The target is a type II toxin-antitoxin system toxin of the RelE/ParE family, from Rhodobacterales. Its binding site poses a chemical problem: greasy leucine and isoleucine side chains lie on helices that also carry many arginines and glutamates. A binder must bury the greasy part while giving the charges suitable partners. The binder here is a nanobody, which meets the target mostly through its three loops, CDR1, CDR2 and CDR3. All structures and binding outcomes below are computed from predicted interfaces; none has been measured in the laboratory.

Target sequence: MKLHLKPRARADLLAIRAWGEDTWGPQRSREFLEGLIEAIERLLEFPHLGRARPAFFPGLRSIRYRGYVIFYIPEADRIEVIAVLHERRNQAALDFASRVEES

Starting nanobody sequence: QVQLQESGGGLVQAGGSLRLSCTASGRTFIILVMGWFRQAPGKEREFVATVFWSIGLTDYADSVKGRFTISRDNAKNTVYLQMNSLKPEDTAVYYCAARLNPFYVSPGSPYYWGQGTQVTVSS

Backbone model:
Amino acid sequence: MKLHLKPRARADLLAIRAWGEDTWGPQRSREFLEGLIEAIERLLEFPHLGRARPAFFPGLRSIRYRGYVIFYIPEADRIEVIAVLHERRNQAALDFASRVEES
Amino acid sequence: QVQLQESGGGLVQAGGSLRLSCTASGRTFIILVMGWFRQAPGKEREFVATVFWSIGLTDYADSVKGRFTISRDNAKNTVYLQMNSLKPEDTAVYYCAARLNPFYVSPGSPYYWGQGTQVTVSS
């Protein structure tokens, strides 16, 4: 089983890194991102670890890491990471369908 | 649990290129992130570049952005550092480094280090 980051999920991670660099400096930001990716990789062992979030998109699930919510869809052969959002962001405003259709 | 073997160091003129390789062996499926650090004489070891093993996300020190490219070949358990437009200030011992996913090992696992490979850039 493999991880696949949708293009905007990758962009989410890059934005989190940039914010952390501005806020804590580059070393602390790298460490935070390592922990975030570690949390995502746990889904390879436990694809259904997260909460079901069907109101946002069919098959969507989520887990939390240190103030962020990781949205994903488990597939037969991979985990699709759809979004990584700060928990205080308006998640209902996000266009999950548009993100899922990206390659 | 993981062993790292570097290669590709050497002497090169300023403006030249080198490609470093680092091959991991052992329990390589537990690698979270791999990359390169360097240490010049009399200086602290500094970050150069990393790539996340599972997702391919890369990061670079500002001093090497645009000149160095890190890449991975998961089938060969290998990361590469393509170093272009080399400068005398890039002279250092370059260390391959890996951090293991704490899910599979004790939390707070340190980086594992290779033996280092010397890169010398002459003016």

Numbering simply counts along each chain as shown. In the starting model, binder Phe52 and Ile55 in CDR2 cover target Leu33, Ile37, Leu3 and Leu5, with Leu32 of CDR1 beside them on Ile37. Around this greasy centre, binder Asp59 pairs with target Arg17, and binder Arg99 in CDR3 pairs with target Glu34. Each variant below is built on the template, meaning the best design so far, and a swap is kept only if the variant is predicted to beat it.

Problem: Take L57I, in CDR2. The old Leu57 packs against target Leu14. With respect to the target, is the L57I variant predicted to be an improvement on the template?

Solution: Yes, a predicted improvement, and Ile57 joins the template. The new side chain touches target Leu13 as well as Leu14, while binder Ser54 loses its packing on Glu41. The likely reason is the wider greasy contact, since the two side chains are equal in size and differ only in shape.

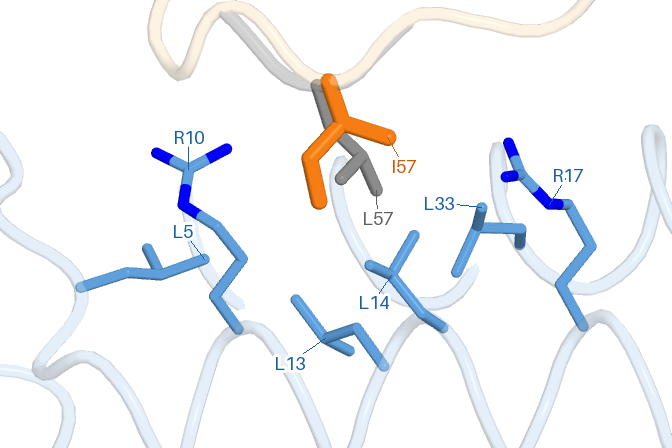
L57I beside target Leu13 and Leu14, with the old side chain in gray, the new one in orange and the target's residues in blue. In every panel, a dashed line is a polar contact in that particular model; the discussion ignores those that don't recur across predictions.

Problem: Now I55L, also in CDR2. Ile55 packs on target Leu3, Leu5 and Ile37, and its backbone hydrogen-bonds to Arg10. If I55L went into the binder, would the complex with the target be more or less stable?

Solution: Much less stable, by prediction, so Ile55 stays. Yet Leu55 is modelled with exactly the same contacts, backbone hydrogen bond included. The contacts don't explain the drop. At most, one may suspect that this spot is sensitive to side-chain shape.

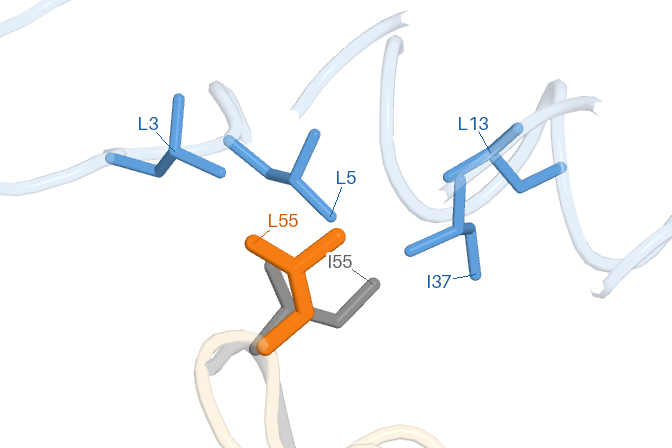
I55L among target Leu3, Leu5 and Ile37.

Problem: Consider D59W, at the far end of CDR2. Asp59 forms a salt bridge with target Arg17, though it also sits near Glu21, a like charge. Does D59W render the binder less effective at binding the target?

Solution: Yes, far less effective in the prediction, and Asp59 is retained. Trp59 touches more of the target: Arg17, Glu21, Ser29, Arg30 and Leu33. What it cannot do is carry a negative charge to Arg17, and losing that salt bridge probably costs more than the added surface returns.

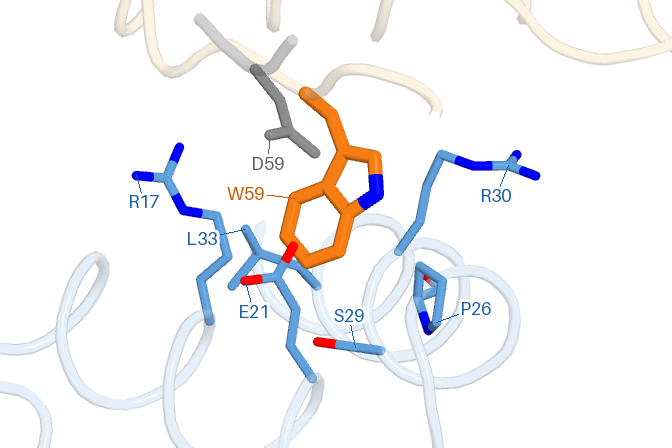
D59W facing target Arg17, Glu21, Arg30 and Leu33.

Problem: I'm planning to introduce F52A, in the middle of CDR2. Phe52 lays its ring against target Leu33, Glu34 and Ile37. What happens to binding?

Solution: Binding is predicted to fall sharply, and the template is unchanged. Ala52 makes only marginal contact with Ile37. Binder Leu32 shifts too, giving up Glu34 and gaining Glu41. The probable reason is size: a methyl group cannot fill the space of an aromatic ring, so greasy surface goes uncovered.

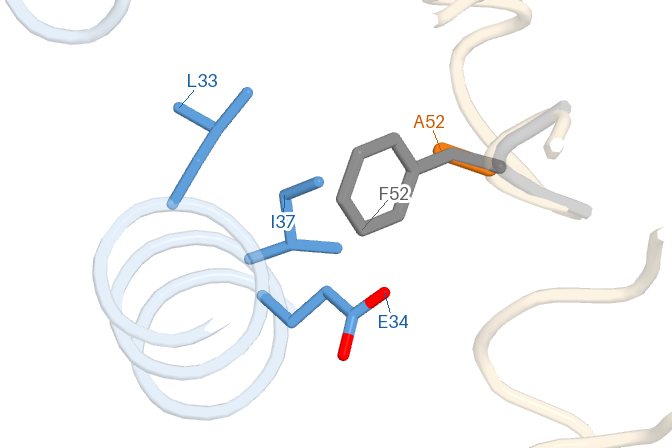
F52A against target Leu33, Glu34 and Ile37.

Problem: Turn to F103Y, in CDR3. In the template, Phe103 packs on target Glu45. True or false: the F103Y variant would outperform the template in binding the target.

Solution: True, it is predicted to outperform it, and Tyr103 is carried forward. Tyr103 packs on Arg42, Glu45 and Phe46, and hydrogen-bonds to Glu45. Elsewhere, Leu32 loses its contact with Glu34, and binder Tyr104 loses a hydrogen bond to Glu45. Tyrosine keeps the aromatic ring and adds a polar group, which plausibly suits a patch where charged residues surround a phenylalanine.

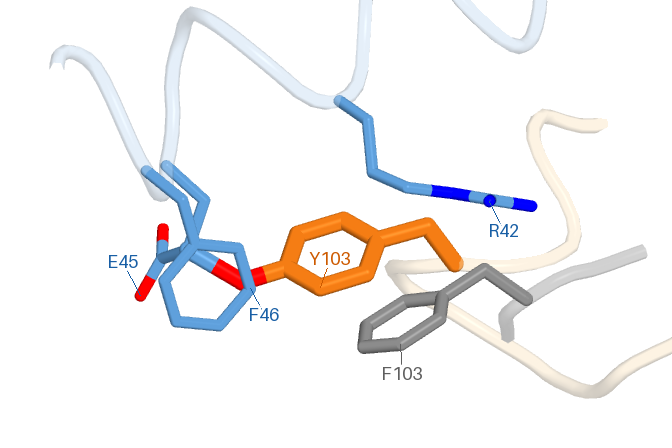
F103Y beside target Arg42, Glu45 and Phe46.

Problem: Two swaps arrive together, I30S/N101S. Ile30, in CDR1, has no steady contact with the target; Asn101, in CDR3, hydrogen-bonds to target Glu41. Categorise the pair: affinity-enhancing, affinity-reducing or affinity-neutral?

Solution: Affinity-enhancing, by prediction, and both serines enter the template. Ser30 still touches nothing steadily, and Ser101 keeps the hydrogen bond to Glu41. Nearby, Leu32 now reaches Glu41, while binder Pro102 reaches Glu41 and Arg42. The smaller Ser101 may let its neighbours settle closer, but this variant alone cannot divide the credit.

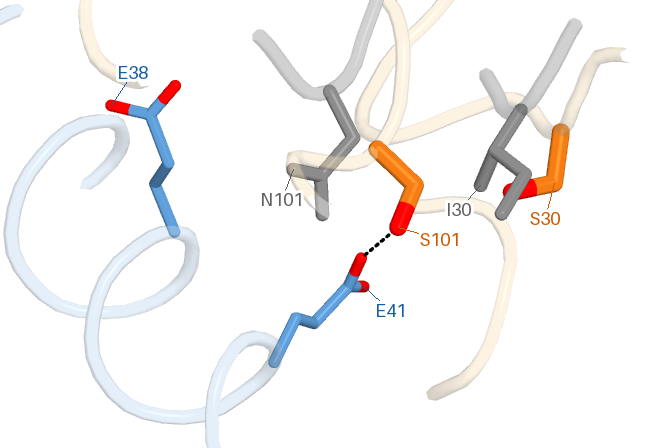
I30S/N101S near target Glu38 and Glu41.

Problem: Another pair, L32F/V33G, in CDR1. Leu32 packs on target Ile37, Glu38 and Glu41, and Val33 packs on Glu34. Is this variant predicted to be an improvement on the template?

Solution: No, a large step backward in the prediction, so Leu32 and Val33 remain. Phe32 covers Glu34, Ile37, Glu38 and Glu41, but Gly33 has no steady contact. Other contacts vanish: Ile57 with Arg10, Asp59's packing on Arg17, and Ser101's hydrogen bond to Glu41. Glycine has no side chain to replace valine's, and phenylalanine is bulkier than leucine; either could be at fault, and the pair doesn't say which.

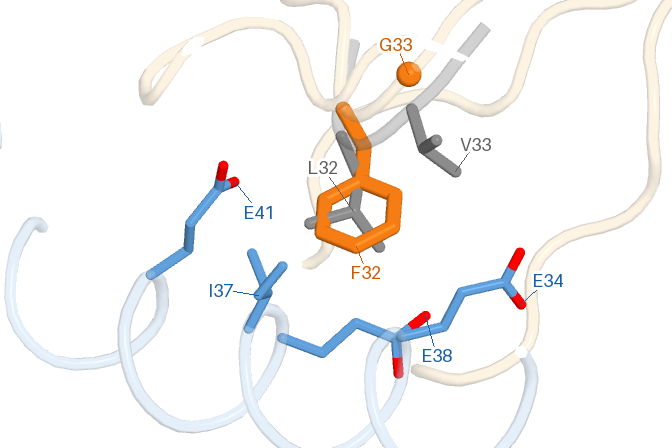
L32F/V33G over target Glu34, Ile37, Glu38 and Glu41.

Problem: Next, S101N, which puts asparagine back at this CDR3 position while Ser30 stays. Ser101 hydrogen-bonds to target Glu41. Would the complex be more or less stable?

Solution: Less stable, according to the prediction, and Ser101 is kept. Asn101 also hydrogen-bonds to Glu41, so that bond is not the difference. What disappears is the packing of Leu32 on Glu41 and of Pro102 on Glu41 and Arg42, the very contacts that came with the serine pair. This isolates position 101: with Ser30 present, serine is favored, perhaps because it is smaller.

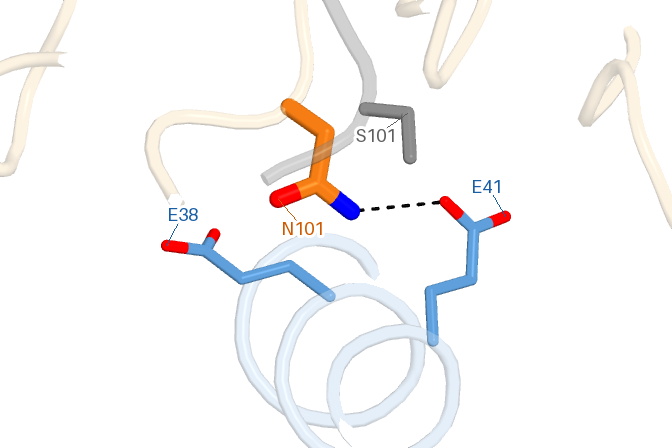
S101N near target Glu38 and Glu41.

Problem: Back to CDR3 with Y103L. In the current template, Tyr103 packs on target Glu45. Does Y103L render the binder less effective at binding the target?

Solution: No; it is predicted to be about equally effective, and the template keeps Tyr103. Leu103 packs on Leu44 and Glu45, though the salt bridge between Asp59 and Arg17 is no longer seen. A greasy contact with Leu44 may make up for the lost ring. Tyrosine therefore looks helpful here rather than essential.

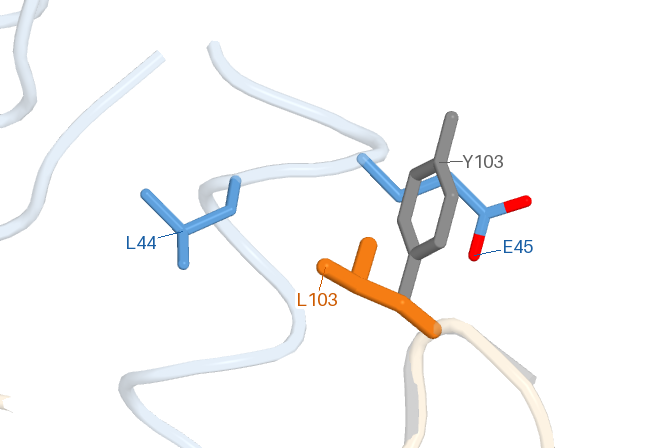
Y103L beside target Leu44 and Glu45.

Problem: I'm planning to introduce R99Y/Y103K, both in CDR3. Arg99 forms salt bridges with target Glu34 and Glu38; Tyr103 packs on Glu45. What happens to binding?

Solution: Binding is predicted to drop steeply, and neither swap is kept. The model offers no reliable placement for the new side chains, so there are no new contacts to interpret. Tyrosine lacks the positive charge that arginine brings to two glutamates, a reasonable suspect, but the swaps came together and the blame stays shared.

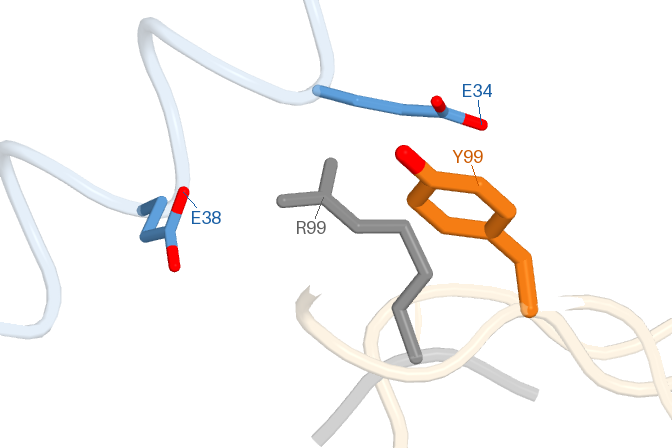
The R99Y part of R99Y/Y103K, facing target Glu34 and Glu38.

Problem: Now R99K/P102K, again in CDR3. Arg99 bridges to target Glu34 and Glu38, and Pro102 packs on Glu38, Glu41 and Arg42. True or false: this variant would outperform the template in binding the target.

Solution: False; the two are predicted to tie, and the template stands. Lys99 keeps a salt bridge with Glu34 but not Glu38, while Lys102 has no steady contact. Leu32 loses Glu41, and the backbone of binder Gly108 loses its hydrogen bond to Glu38. Lysine preserves the positive charge at 99, which may be why the pair holds level despite these losses.

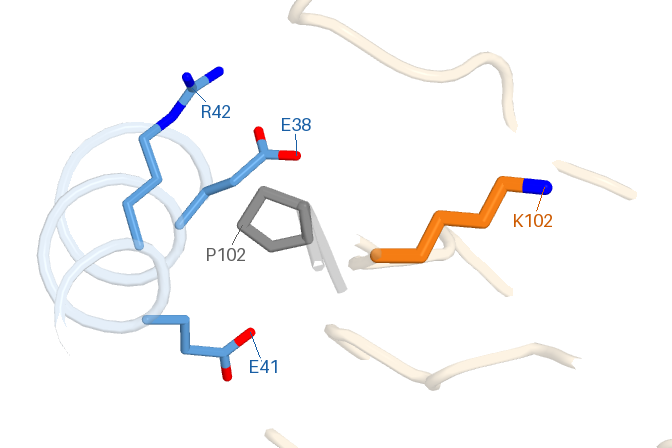
The P102K part of R99K/P102K, near target Glu38, Glu41 and Arg42.

Problem: Consider P102N/Y103K. Pro102 packs on target Glu38, Glu41 and Arg42; Tyr103 packs on Glu45. Categorise the pair: affinity-enhancing, affinity-reducing or affinity-neutral?

Solution: Affinity-neutral, as predicted, so the template is unchanged. The backbone of Asn102 hydrogen-bonds to Glu38, and Lys103 only grazes Glu45. Leu32's packing on Glu41 and Gly108's backbone bond to Glu38 are lost. The new backbone bond may offset part of this. Since Y103K is tolerated in this company, suspicion for the steep drop of R99Y/Y103K leans toward position 99.

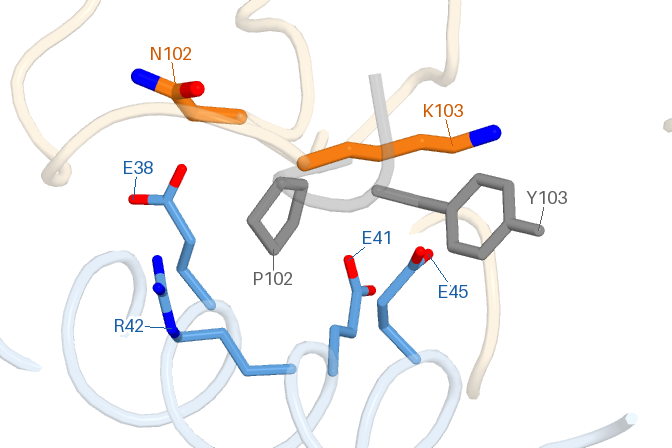
P102N/Y103K near target Glu38, Glu41, Arg42 and Glu45.

Problem: Take P107L, farther along CDR3. Pro107 packs on target Arg42. Is the P107L variant predicted to be an improvement on the template?

Solution: No, roughly equal by prediction, and Pro107 stays. Leu107 touches Glu38 as well as Arg42. Both partners are charged, so a greasy side chain probably gains little from the extra contact.

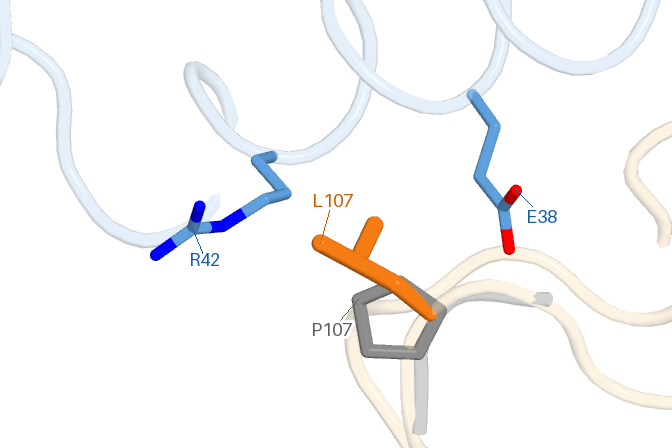
P107L beside target Glu38 and Arg42.

Problem: Now S54L, in CDR2. Ser54 hydrogen-bonds to target Glu41. If S54L went into the binder, would the complex be more or less stable?

Solution: About equally stable, the prediction says, and Ser54 is retained. Leu54 gives up the hydrogen bond and packs on Leu3 and Glu41 instead. A polar contact has apparently been traded for a greasy one of similar worth.

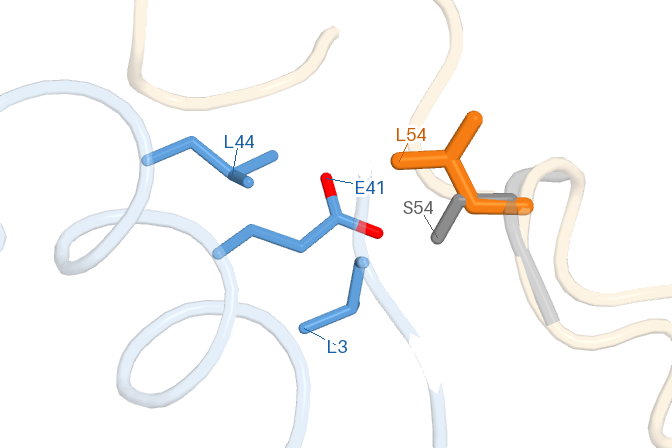
S54L near target Leu3, Glu41 and Leu44.

Problem: Consider F52A/R99Q, which joins CDR2 and CDR3. Phe52 packs on target Leu33, Glu34 and Ile37; Arg99 bridges to Glu34 and Glu38. Does the pair render the binder less effective at binding the target?

Solution: Yes, far less effective in the prediction, and both original residues remain. Neither new side chain can be placed with confidence, so no contacts can be read. The pair removes an aromatic ring and a positive charge at once. F52A alone was already predicted to be very costly on an earlier template, so the added cost of R99Q, if any, cannot be separated.

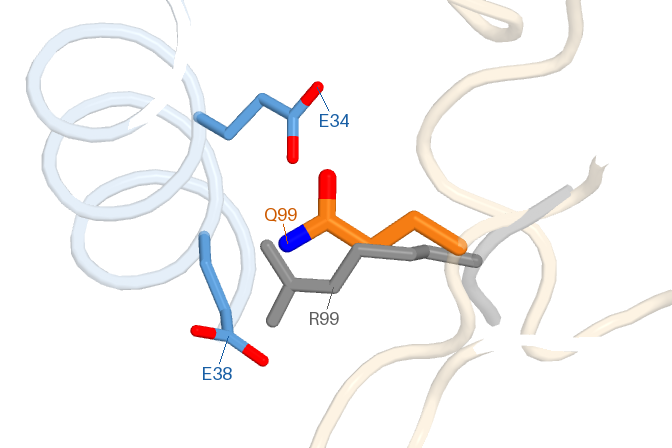
The R99Q part of F52A/R99Q, laid onto the earlier design's pose, with target Glu34 and Glu38.

Problem: I'm planning to introduce L32N, in CDR1. Leu32 packs on target Ile37, Glu38 and Glu41. What happens to binding?

Solution: Binding is predicted to decrease greatly, and Leu32 stays. Asn32 packs on Glu38 and hydrogen-bonds to Glu41, but no longer covers Ile37. Also lost are Arg99's bridge to Glu38, Ser101's hydrogen bond to Glu41 and Pro102's contact with Glu41, while Tyr103 gains Arg42 and Phe46. The likely lesson is polarity: a new hydrogen bond doesn't repay the greasy contact with Ile37.

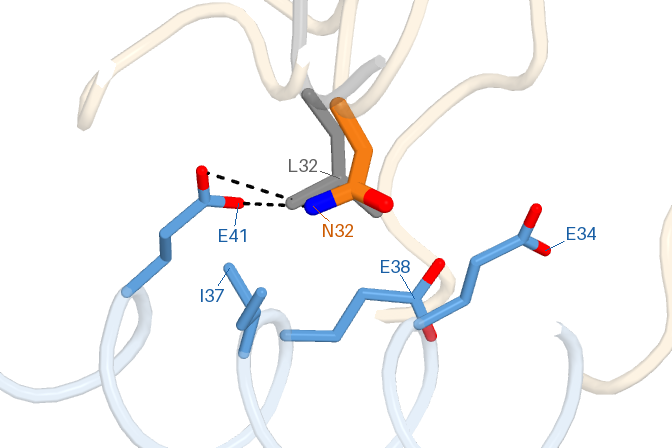
L32N over target Ile37, Glu38 and Glu41.

Problem: Finally for Phe52, try F52R. The ring packs on target Leu33, Glu34 and Ile37, with glutamates close by. True or false: the F52R variant would outperform the template in binding the target.

Solution: False; it is predicted to underperform by a wide margin, and Phe52 is kept. Arg52 does find the charges, bridging to Glu34, Glu38 and Glu41 and packing on Ile37. But the whole pose shifts, and Leu32 loses Ile37, Glu38 and Glu41. Ser54 gains packing on Glu41, and Asp59 a salt bridge with Arg30. New charge pairs evidently don't replace the greasy cover here.

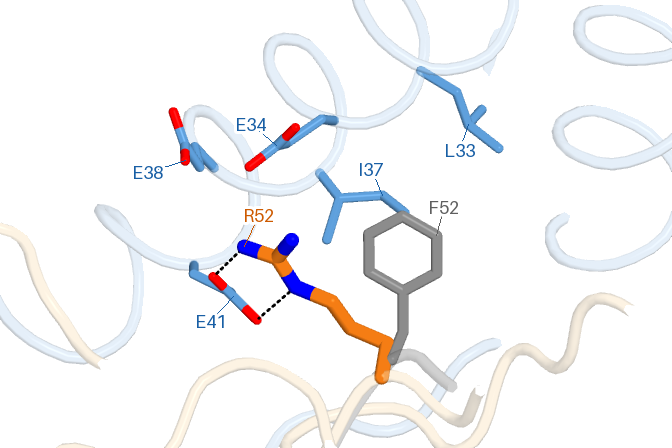
F52R among target Leu33, Glu34, Ile37, Glu38 and Glu41.

The best design overall is therefore the template that carries I30S/L57I/N101S/F103Y, predicted to bind far better than the starting nanobody.

Final nanobody sequence: QVQLQESGGGLVQAGGSLRLSCTASGRTFSILVMGWFRQAPGKEREFVATVFWSIGITDYADSVKGRFTISRDNAKNTVYLQMNSLKPEDTAVYYCAARLSPYYVSPGSPYYWGQGTQVTVSS

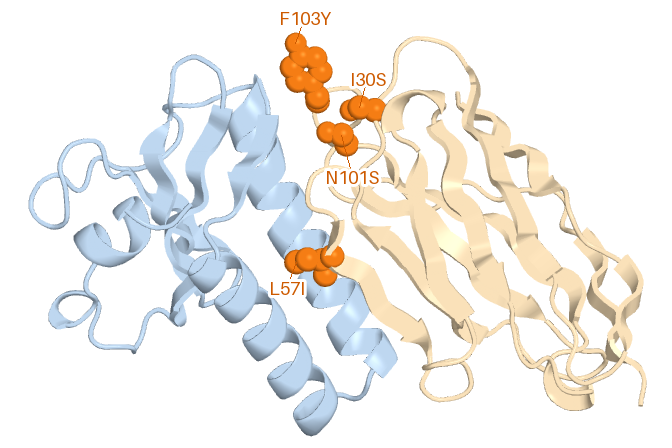
The whole final complex, with the target in pale blue, the binder in pale orange, and the side chains that differ from the start as orange spheres.

What, then, does this target want from a binder? The predictions favor a greasy core first. Position 52 wants a large aromatic ring: both alanine and arginine are predicted to be very costly. Position 32 wants leucine; asparagine fares badly, and phenylalanine does too, though only alongside V33G. Position 55 wants isoleucine, for reasons the contacts don't reveal, and position 57 prefers isoleucine to leucine.

Around that core, charge should match charge. Position 59 wants the negative aspartate facing target Arg17, and extra aromatic surface is no substitute. Position 99 seems to want a positive side chain facing Glu34 and Glu38: lysine holds level, while tyrosine and glutamine accompany steep losses, though every swap there came with another. Position 101 favors small serine over asparagine.

The edge is more forgiving. At 103, tyrosine improves on phenylalanine but leucine ties with it, and lysine ties when paired with P102N. Positions 54, 102 and 107 also tolerate change, with 102 tested only in pairs. The value of Ser30 by itself remains open.

What to avoid is putting polar or charged groups into the greasy centre for the sake of nearby glutamates. In these models, the new hydrogen bonds and salt bridges never make up for the lost cover.